# Fitting a helical minibinder to a flagellar operon protein

A phenylalanine projects from one of the target's helices, with valines and leucines nearby and polar loops on either side. This is the site addressed here by a 93-residue minibinder, and the target is a flagellar operon protein from the Terrabacteria group, possibly just one domain of it. All structures and effects on binding are computed, so treat them as plausible estimates rather than measurements.

Target sequence: MVDNRLIVNHPINPAGKVQKKPAAPDKTDKQGKKVDFKKVLSRQLKEKTGVKFSKHAQNRLVSRNINLTEKDLNQLKNGIKKAEEKGSRDSLIMVNNVAYVVSVENKTVITAIDDSNIKENVFTNIDSAVFM

Starting binder: SYAATVLFLLKVAFELAKEAKEAGLGPDALRDHRKEFKKLPKSKRLRRAMSRIIDELDKVVADPNATIDDLEAIYKKYKAEYEAAEAAEDADQ

At the start, the binder's first helix lies along target Val35, Val40, Leu41 and Gln44, while its second helix meets target Phe37. Both chains have a Phe37, so I always label target residues, and unlabelled ones belong to the binder. Each mutant is built from and compared with the reference, meaning the best design so far.

## Glutamine in place of Glu19, serine in place of Ala20

On the first helix, Glu19 forms a salt bridge with target Arg43, and Ala20 rests against target Val35. The mutant ranks lower than the starting design and has no reliable docking position. Neutralizing a charge pair and putting a hydroxyl beside a valine could each be costly.

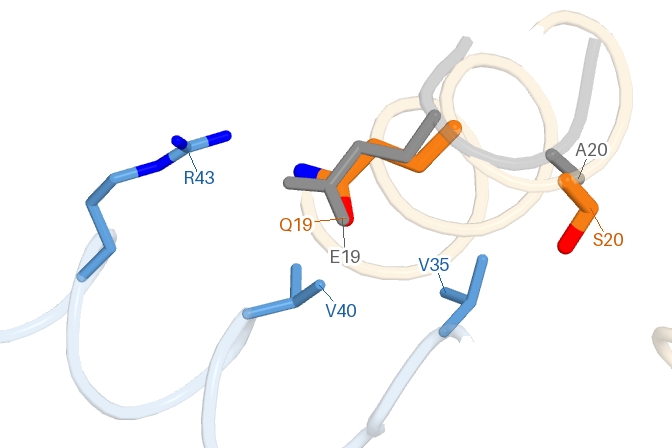
Glutamine in place of Glu19 and serine in place of Ala20, with old side chains gray, new ones orange, and target Val35, Val40 and Arg43 blue. Dashes in these pictures mark polar contacts in a single prediction; the description keeps to bonds found in a majority of the models.

## Leucine in place of His33, alanine in place of Arg52

His33, on the second helix, hydrogen bonds to the backbone of target Val35 and lies against target Val35, Asp36 and Phe37. Arg52, on the third, has no lasting target contact.

This pair ranks lower. Leu33 touches only target Phe37, and since its side chain cannot hydrogen bond, the lost backbone link is the likely cost.

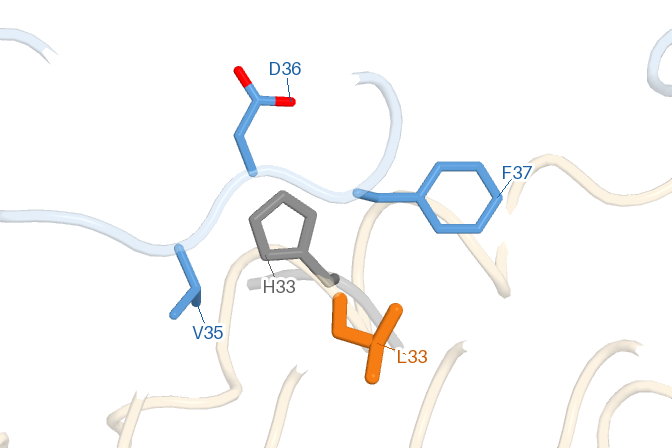
Leucine in place of His33, beside target Val35, Asp36 and Phe37.

## Glycine in place of Ala23, glutamate in place of Leu25, leucine in place of His33, serine in place of Pro41

Ala23 touches target Lys33, the loop residue Leu25 joins His33 at target Val35, and Pro41 grazes target Asn65. The result ranks lower, with its placement uncertain. Disturbing two partners of target Val35 may be responsible, though glycine can also loosen a helix.

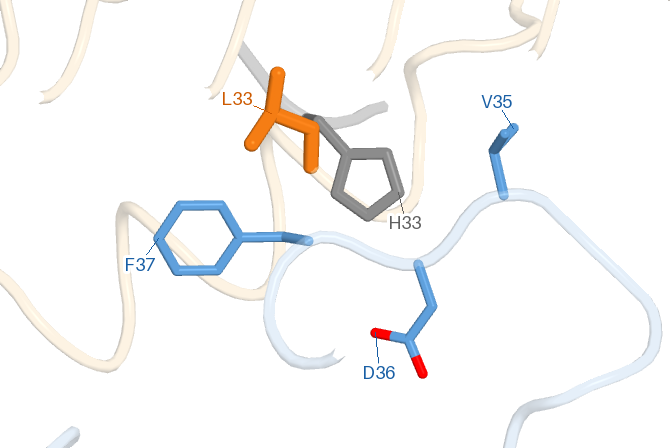
Leucine in place of His33, with target Val35, Asp36 and Phe37.

## Aspartate in place of Lys38, leucine in place of Pro41

Lys38, on the second helix, has no regular partner on the target, and Pro41, in the following loop, only brushes target Asn65. The mutant ranks higher and becomes the reference.

Neither new residue holds a target contact, so the effect seems indirect, perhaps an adjustment at the helix end. Lys39 now reaches target Val62 and Phe8 reaches target Glu70, while target Phe37 gains Leu16 and loses Val12.

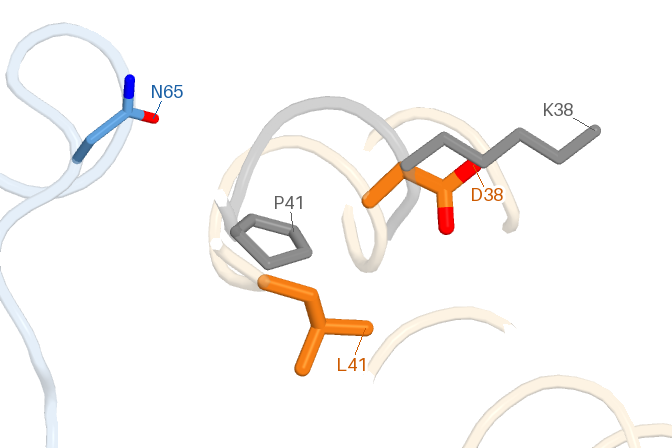
Leucine in place of Pro41 and aspartate in place of Lys38, with target Asn65.

## Aspartate in place of Thr5, asparagine in place of Glu36, methionine in place of Leu40

Thr5 skims the target loop from Asn67 to Thr69. On the second helix, Glu36 lies against target Phe37, and Leu40 against target Phe37, Val62 and Leu68. Together the changes rank higher, and all three are carried forward.

Asp5 and Asn36 keep their predecessors' contacts, while Met40 adds target Leu41. Val12 regains target Phe37, and Lys39 forms a backbone-to-backbone hydrogen bond with target Arg64, although Arg47 also approaches that like charge. Flexible methionine may fit the hydrophobic patch better, and a neutral amide may suit the aromatic ring, but neither change is tested alone.

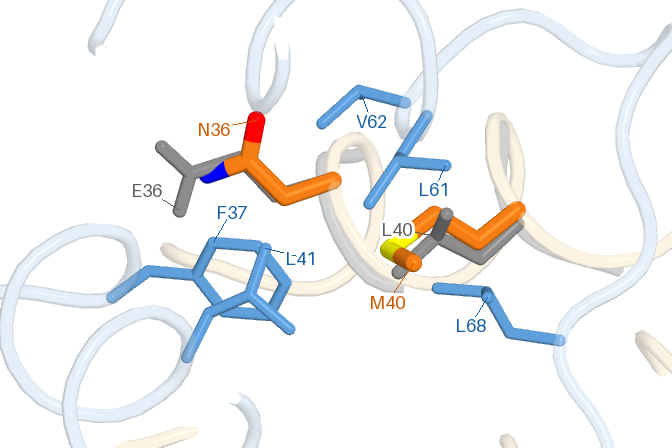
Methionine in place of Leu40 and asparagine in place of Glu36, with target Phe37, Leu41, Leu61, Val62 and Leu68.

## Leucine in place of Phe8, glutamate in place of Lys11, valine in place of Glu19, glutamate in place of Leu25

Phe8 nestles among target Leu41, Leu45, Leu68, Leu73 and their polar neighbors. Lys11 touches target Gln44, Glu19 pairs with target Arg43, and Leu25 leans on target Lys33 and Lys34.

This mutant ranks far lower and finds no convincing fit. Removing the ring from the leucine cluster is a plausible cause, as is losing the salt bridge.

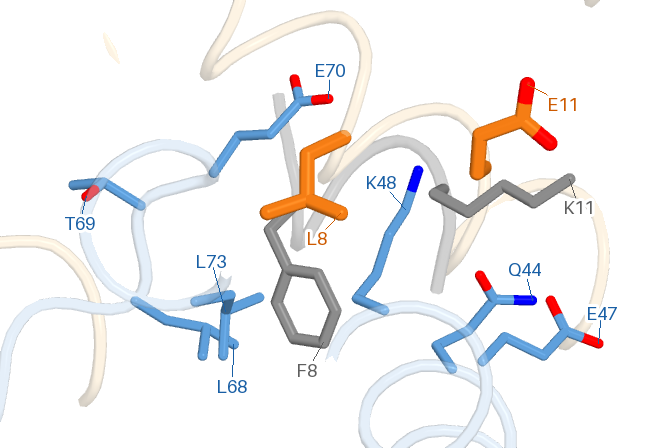
Leucine in place of Phe8 and glutamate in place of Lys11, with target residues including Gln44, Lys48, Leu68 and Leu73.

## Tyrosine in place of Asn36, aspartate in place of Lys39, isoleucine in place of Met40

Asn36 touches target Phe37, Lys39 meets target Val62 and Arg64, and Met40 reaches into the hydrophobic patch. The combination ranks lower.

Tyr36 stays against target Phe37, but Asp39 lacks the backbone bond and Ile40 misses target Leu41. Aspartate is a poor helix former and isoleucine is shorter and stiffer than methionine, so either might unsettle this helix end.

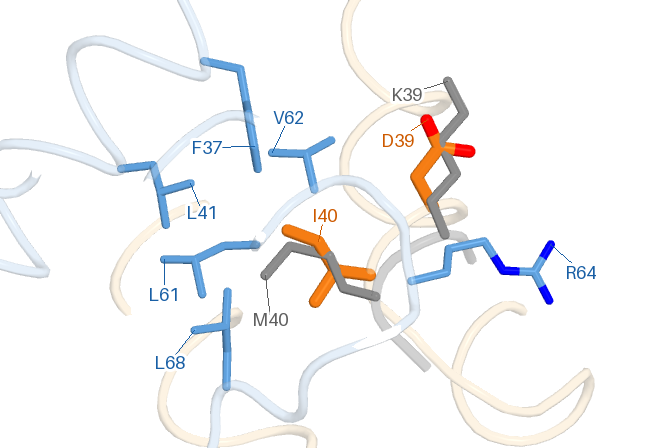
Isoleucine in place of Met40 and aspartate in place of Lys39, with target residues including Phe37, Leu41, Val62 and Arg64.

## Histidine in place of Glu15, tyrosine in place of Asn36

Glu15 lies against target Gln44, and Asn36 against target Phe37. The mutant ranks lower. Both contacts survive, yet Phe8 loses target Leu41, Val12 loses target Phe37 and Leu16 loses target Val35. Ala4 and Asp5 gain contacts around target Glu70, suggesting that the first helix shifts at the expense of its hydrophobic packing.

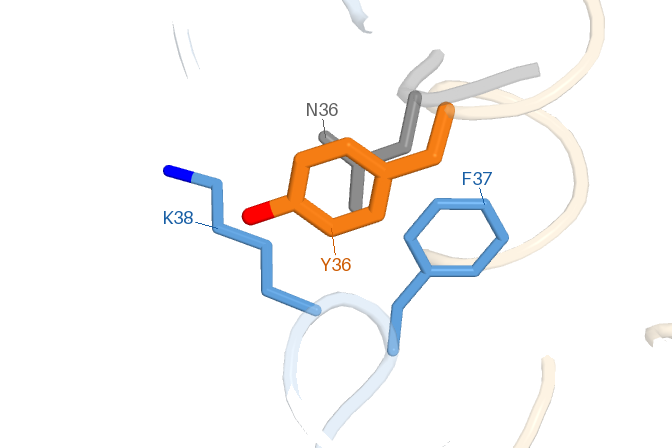
Tyrosine in place of Asn36, with target Phe37 and Lys38.

## Leucine in place of Phe8, alanine in place of Glu19, leucine in place of Ala20, lysine in place of Asn36

Phe8 occupies the leucine cluster, Glu19 pairs with target Arg43, Ala20 grazes target Val35, and Asn36 borders target Phe37. The design ranks far lower, without a dependable bound arrangement. As in the earlier Leu8 mutant, ring and acid disappear together, so their contributions cannot be separated.

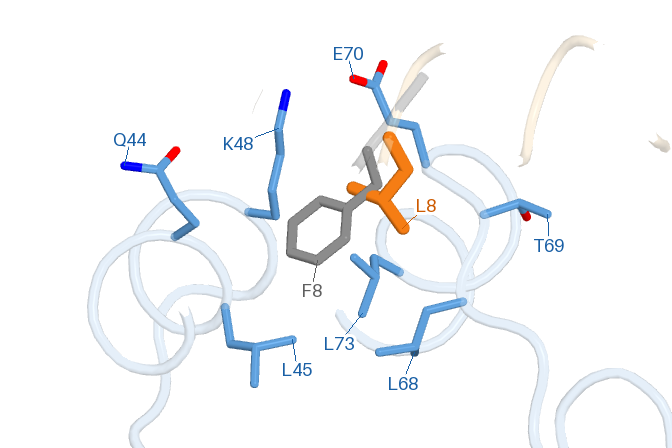
Leucine in place of Phe8, overlaid on the reference pose, with target residues including Leu45, Leu68 and Leu73.

## Lysine in place of Leu16, aspartate in place of Glu19, valine in place of Phe37, lysine in place of Met40

Leu16, Met40 and the binder's Phe37 all touch target Phe37, while Glu19 supplies the salt bridge. This set ranks far lower and cannot be placed with confidence. Burying two lysines against a hydrophobic surface is probably expensive, and the smaller valine may leave a gap.

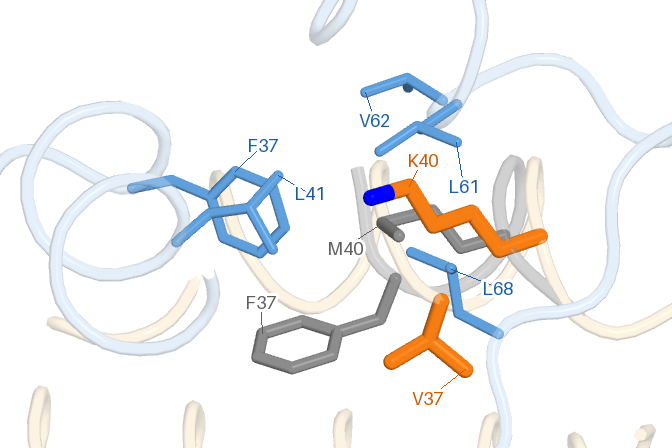
Lysine in place of Met40 and valine in place of Phe37, overlaid on the reference pose, with target Phe37, Leu41, Leu61, Val62 and Leu68.

## Glutamate in place of Asn36, arginine in place of Phe37, aspartate in place of both Glu89 and Ala91

Asn36 and Phe37 adjoin target Phe37, whereas the two fourth-helix residues have no stable target contact. The mutant ranks far lower, and its docking is unresolved. Earlier references dock with Glu36, so I mainly suspect the charged arginine replacing an aromatic partner.

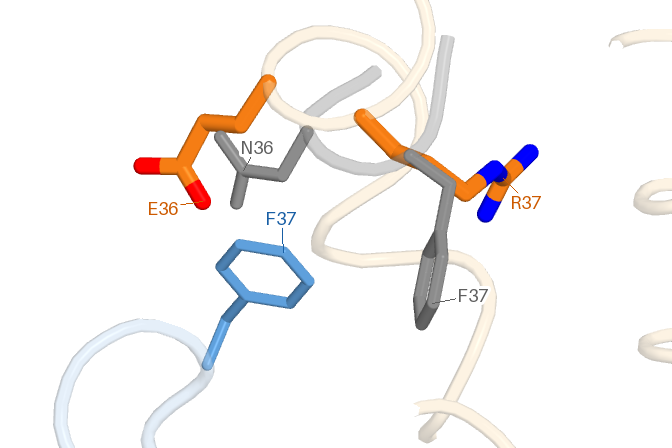
Glutamate in place of Asn36 and arginine in place of Phe37, overlaid on the reference pose beside target Phe37.

## Methionine in place of Leu7, isoleucine in place of Val12, glycine in place of Ala23, leucine in place of His33

Leu7 and Ala23 lightly touch target Glu70 and Lys33, respectively. Val12 sits against target Phe37 and Gln44, and His33 bonds to target Val35.

These changes rank far lower, yielding no trustworthy complex. Losing the histidine is again a suspect, perhaps compounded by crowding from isoleucine.

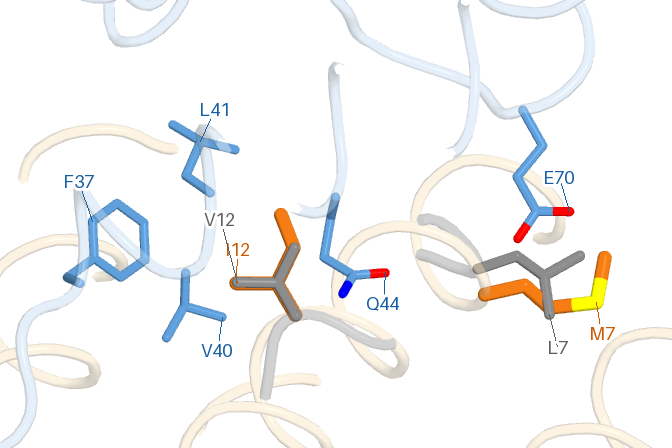
Isoleucine in place of Val12 and methionine in place of Leu7, overlaid on the reference pose, with target Phe37, Val40, Leu41, Gln44 and Glu70.

## Valine in place of Ala4, aspartate in place of Lys39, lysine in place of Arg47

Ala4 touches target Thr69. Lys39 contacts target Val62 and bonds to target Arg64, whose charge lies near Arg47 on the third helix. The mutant ranks lower.

Val4 keeps its contact and Lys47 avoids the like charge, but Asp39 again lacks the hydrogen bond. Because that bond joins two backbones, any side-chain influence presumably works through local geometry.

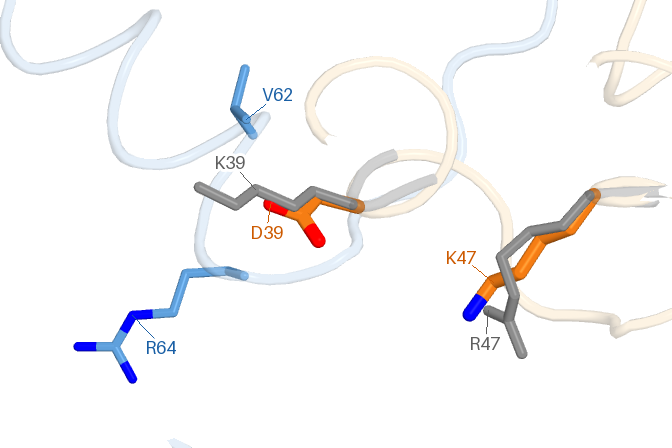
Aspartate in place of Lys39 and lysine in place of Arg47, with target Val62 and Arg64.

## Lysine in place of Asp5, leucine in place of Glu15, tyrosine in place of Phe37, alanine in place of Lys42

Asp5 skirts the loop at target Asn67, which Lys42 also touches. Glu15 meets target Gln44, and Phe37 meets its target namesake. The result ranks far lower, with no clear binding position. Tyrosine's hydroxyl may be unwelcome in a nonpolar contact, but any of the four changes could contribute.

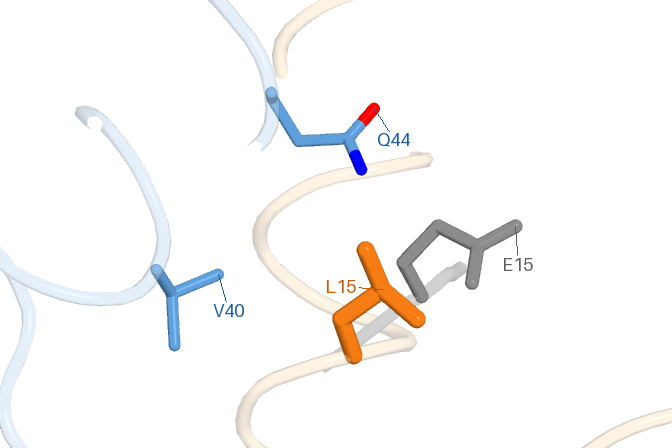
Leucine in place of Glu15, with target Val40 and Gln44.

## Tryptophan in place of Asp5, glutamate in place of Phe37

Asp5 makes only glancing contact with the target loop, while Phe37 sits against the target's ring. This pair ranks far lower and also lacks a credible fit. Glutamate is probably a poor partner for that ring, although bulky tryptophan could add its own penalty.

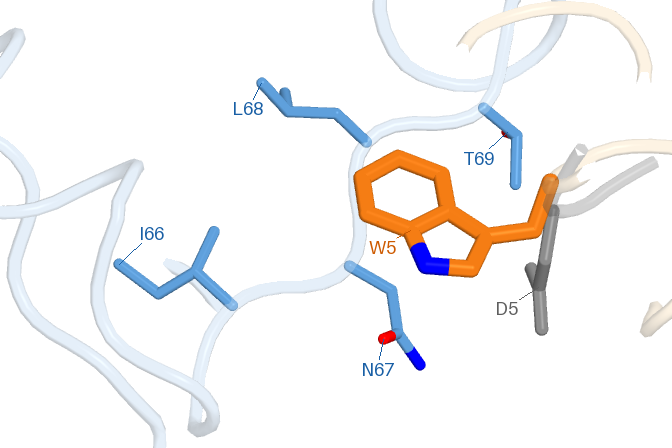
Tryptophan in place of Asp5, overlaid on the reference pose, with target Ile66, Asn67, Leu68 and Thr69.

## Isoleucine in place of Leu16, glutamine in place of Lys39

Leu16 touches target Val35, Phe37 and Val40, and Lys39 meets target Val62 and Arg64. The mutant ranks about level with the reference, which is retained.

Ile16 preserves the hydrophobic contacts, and Gln39 keeps target Val62. The backbone bond disappears, as does Arg47's approach to target Arg64. Those effects may cancel, or the bond may simply be dispensable.

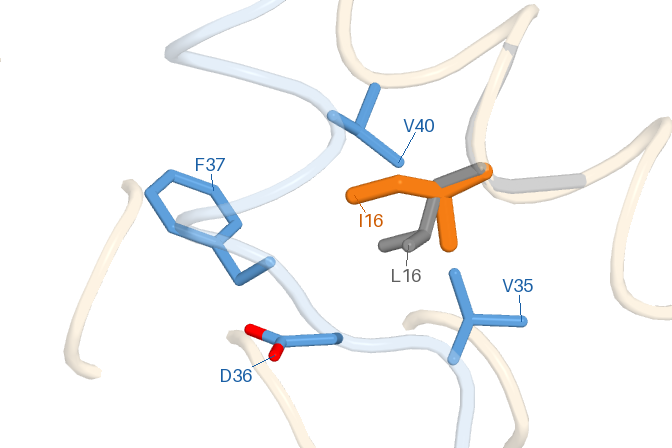
Isoleucine in place of Leu16, with target Val35, Asp36, Phe37 and Val40.

## Methionine in place of Leu7, leucine in place of His33, glutamate in place of Asn36

Leu7 brushes target Glu70, His33 bonds to target Val35, and both His33 and Asn36 touch target Phe37. The trio ranks far lower.

Leu33 and Glu36 still meet the ring, but the hydrogen bond is gone and Met7 has no lasting contact. Phe8 also loses target Leu41 and Leu45, and Val12 loses target Phe37, so the disturbance appears to spread to the first helix.

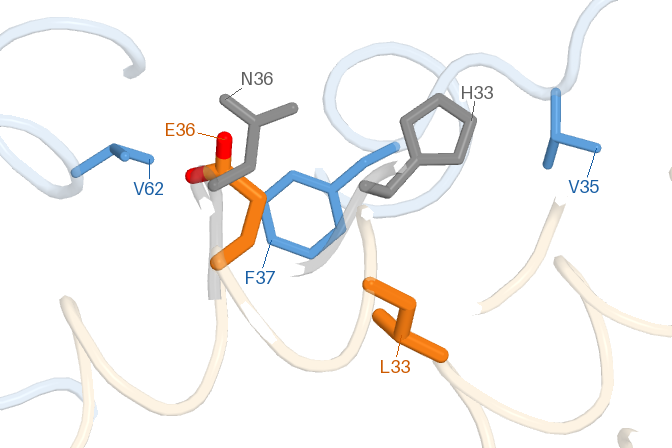
Leucine in place of His33 and glutamate in place of Asn36, with target Val35, Phe37 and Val62.

## Isoleucine in place of Val6, lysine in place of Ala23, alanine in place of Leu46, arginine in place of Lys77

Ala23, at the end of the first helix, just reaches target Lys33. The other three have no consistent target contact. This mutant ranks higher and becomes the reference.

Lys23 hydrogen bonds to the backbone of target Lys34, and Glu19 gains contact with target Val35. Lysine's long reach offers an appealing explanation, though the other changes, still off the interface, could help through the fold.

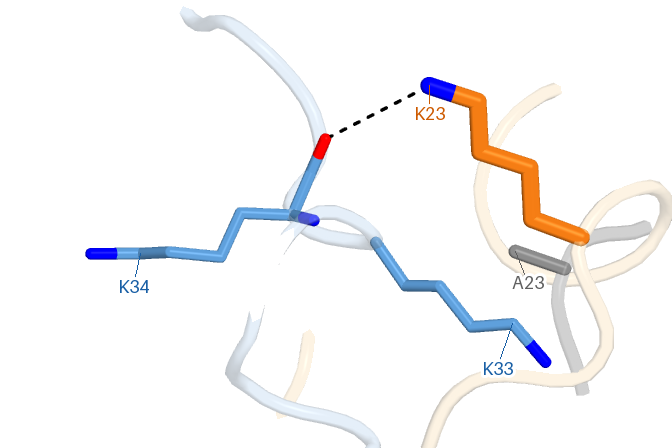
Lysine in place of Ala23, with target Lys33 and Lys34.

## The resulting design and what the target wants

That last mutant is the best overall, ranking far higher than the start with a confidently predicted interface. It carries Asp5, Ile6, Lys23, Asn36, Asp38, Met40, Leu41, Ala46 and Arg77.

Final binder: SYAADILFLLKVAFELAKEAKEKGLGPDALRDHRKNFDKMLKSKRARRAMSRIIDELDKVVADPNATIDDLEAIYKRYKAEYEAAEAAEDADQ

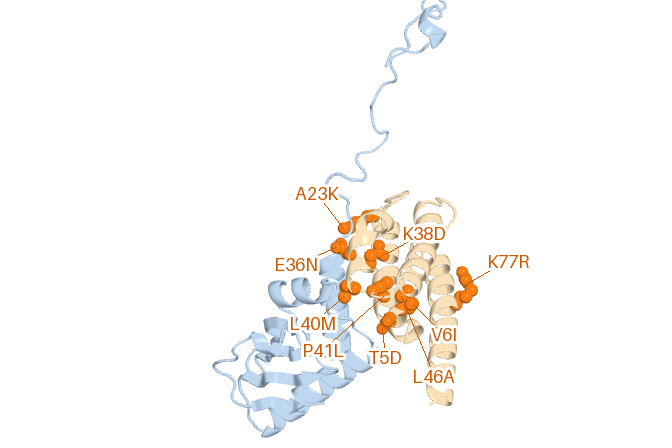
The final complex, with the target pale blue, the binder pale orange and side chains that differ from the start as orange spheres.

The predictions favor a hydrophobic surround for target Phe37: valine at binder position 12, leucine or isoleucine at 16, phenylalanine at 37 and flexible methionine at 40, bordered by a small neutral amide at 36. They also favor an aromatic ring at 8, against target Leu41, Leu45 and Leu73.

At the edges, the preferred design hydrogen bonds to the target's loop backbones through His33, Lys23 and the main chain at 39. It also keeps Glu19, whose final contact is with target Val35 rather than the earlier salt bridge.

The predictions argue against charges at 16, 37 or 40, leucine at 8 or 33, tyrosine at 36 or 37, and aspartate at 39. Since every mutant combines changes, the recurring patterns deserve the most weight: all those replacing His33 rank below their reference, and all those replacing the binder's Phe37 rank far below it.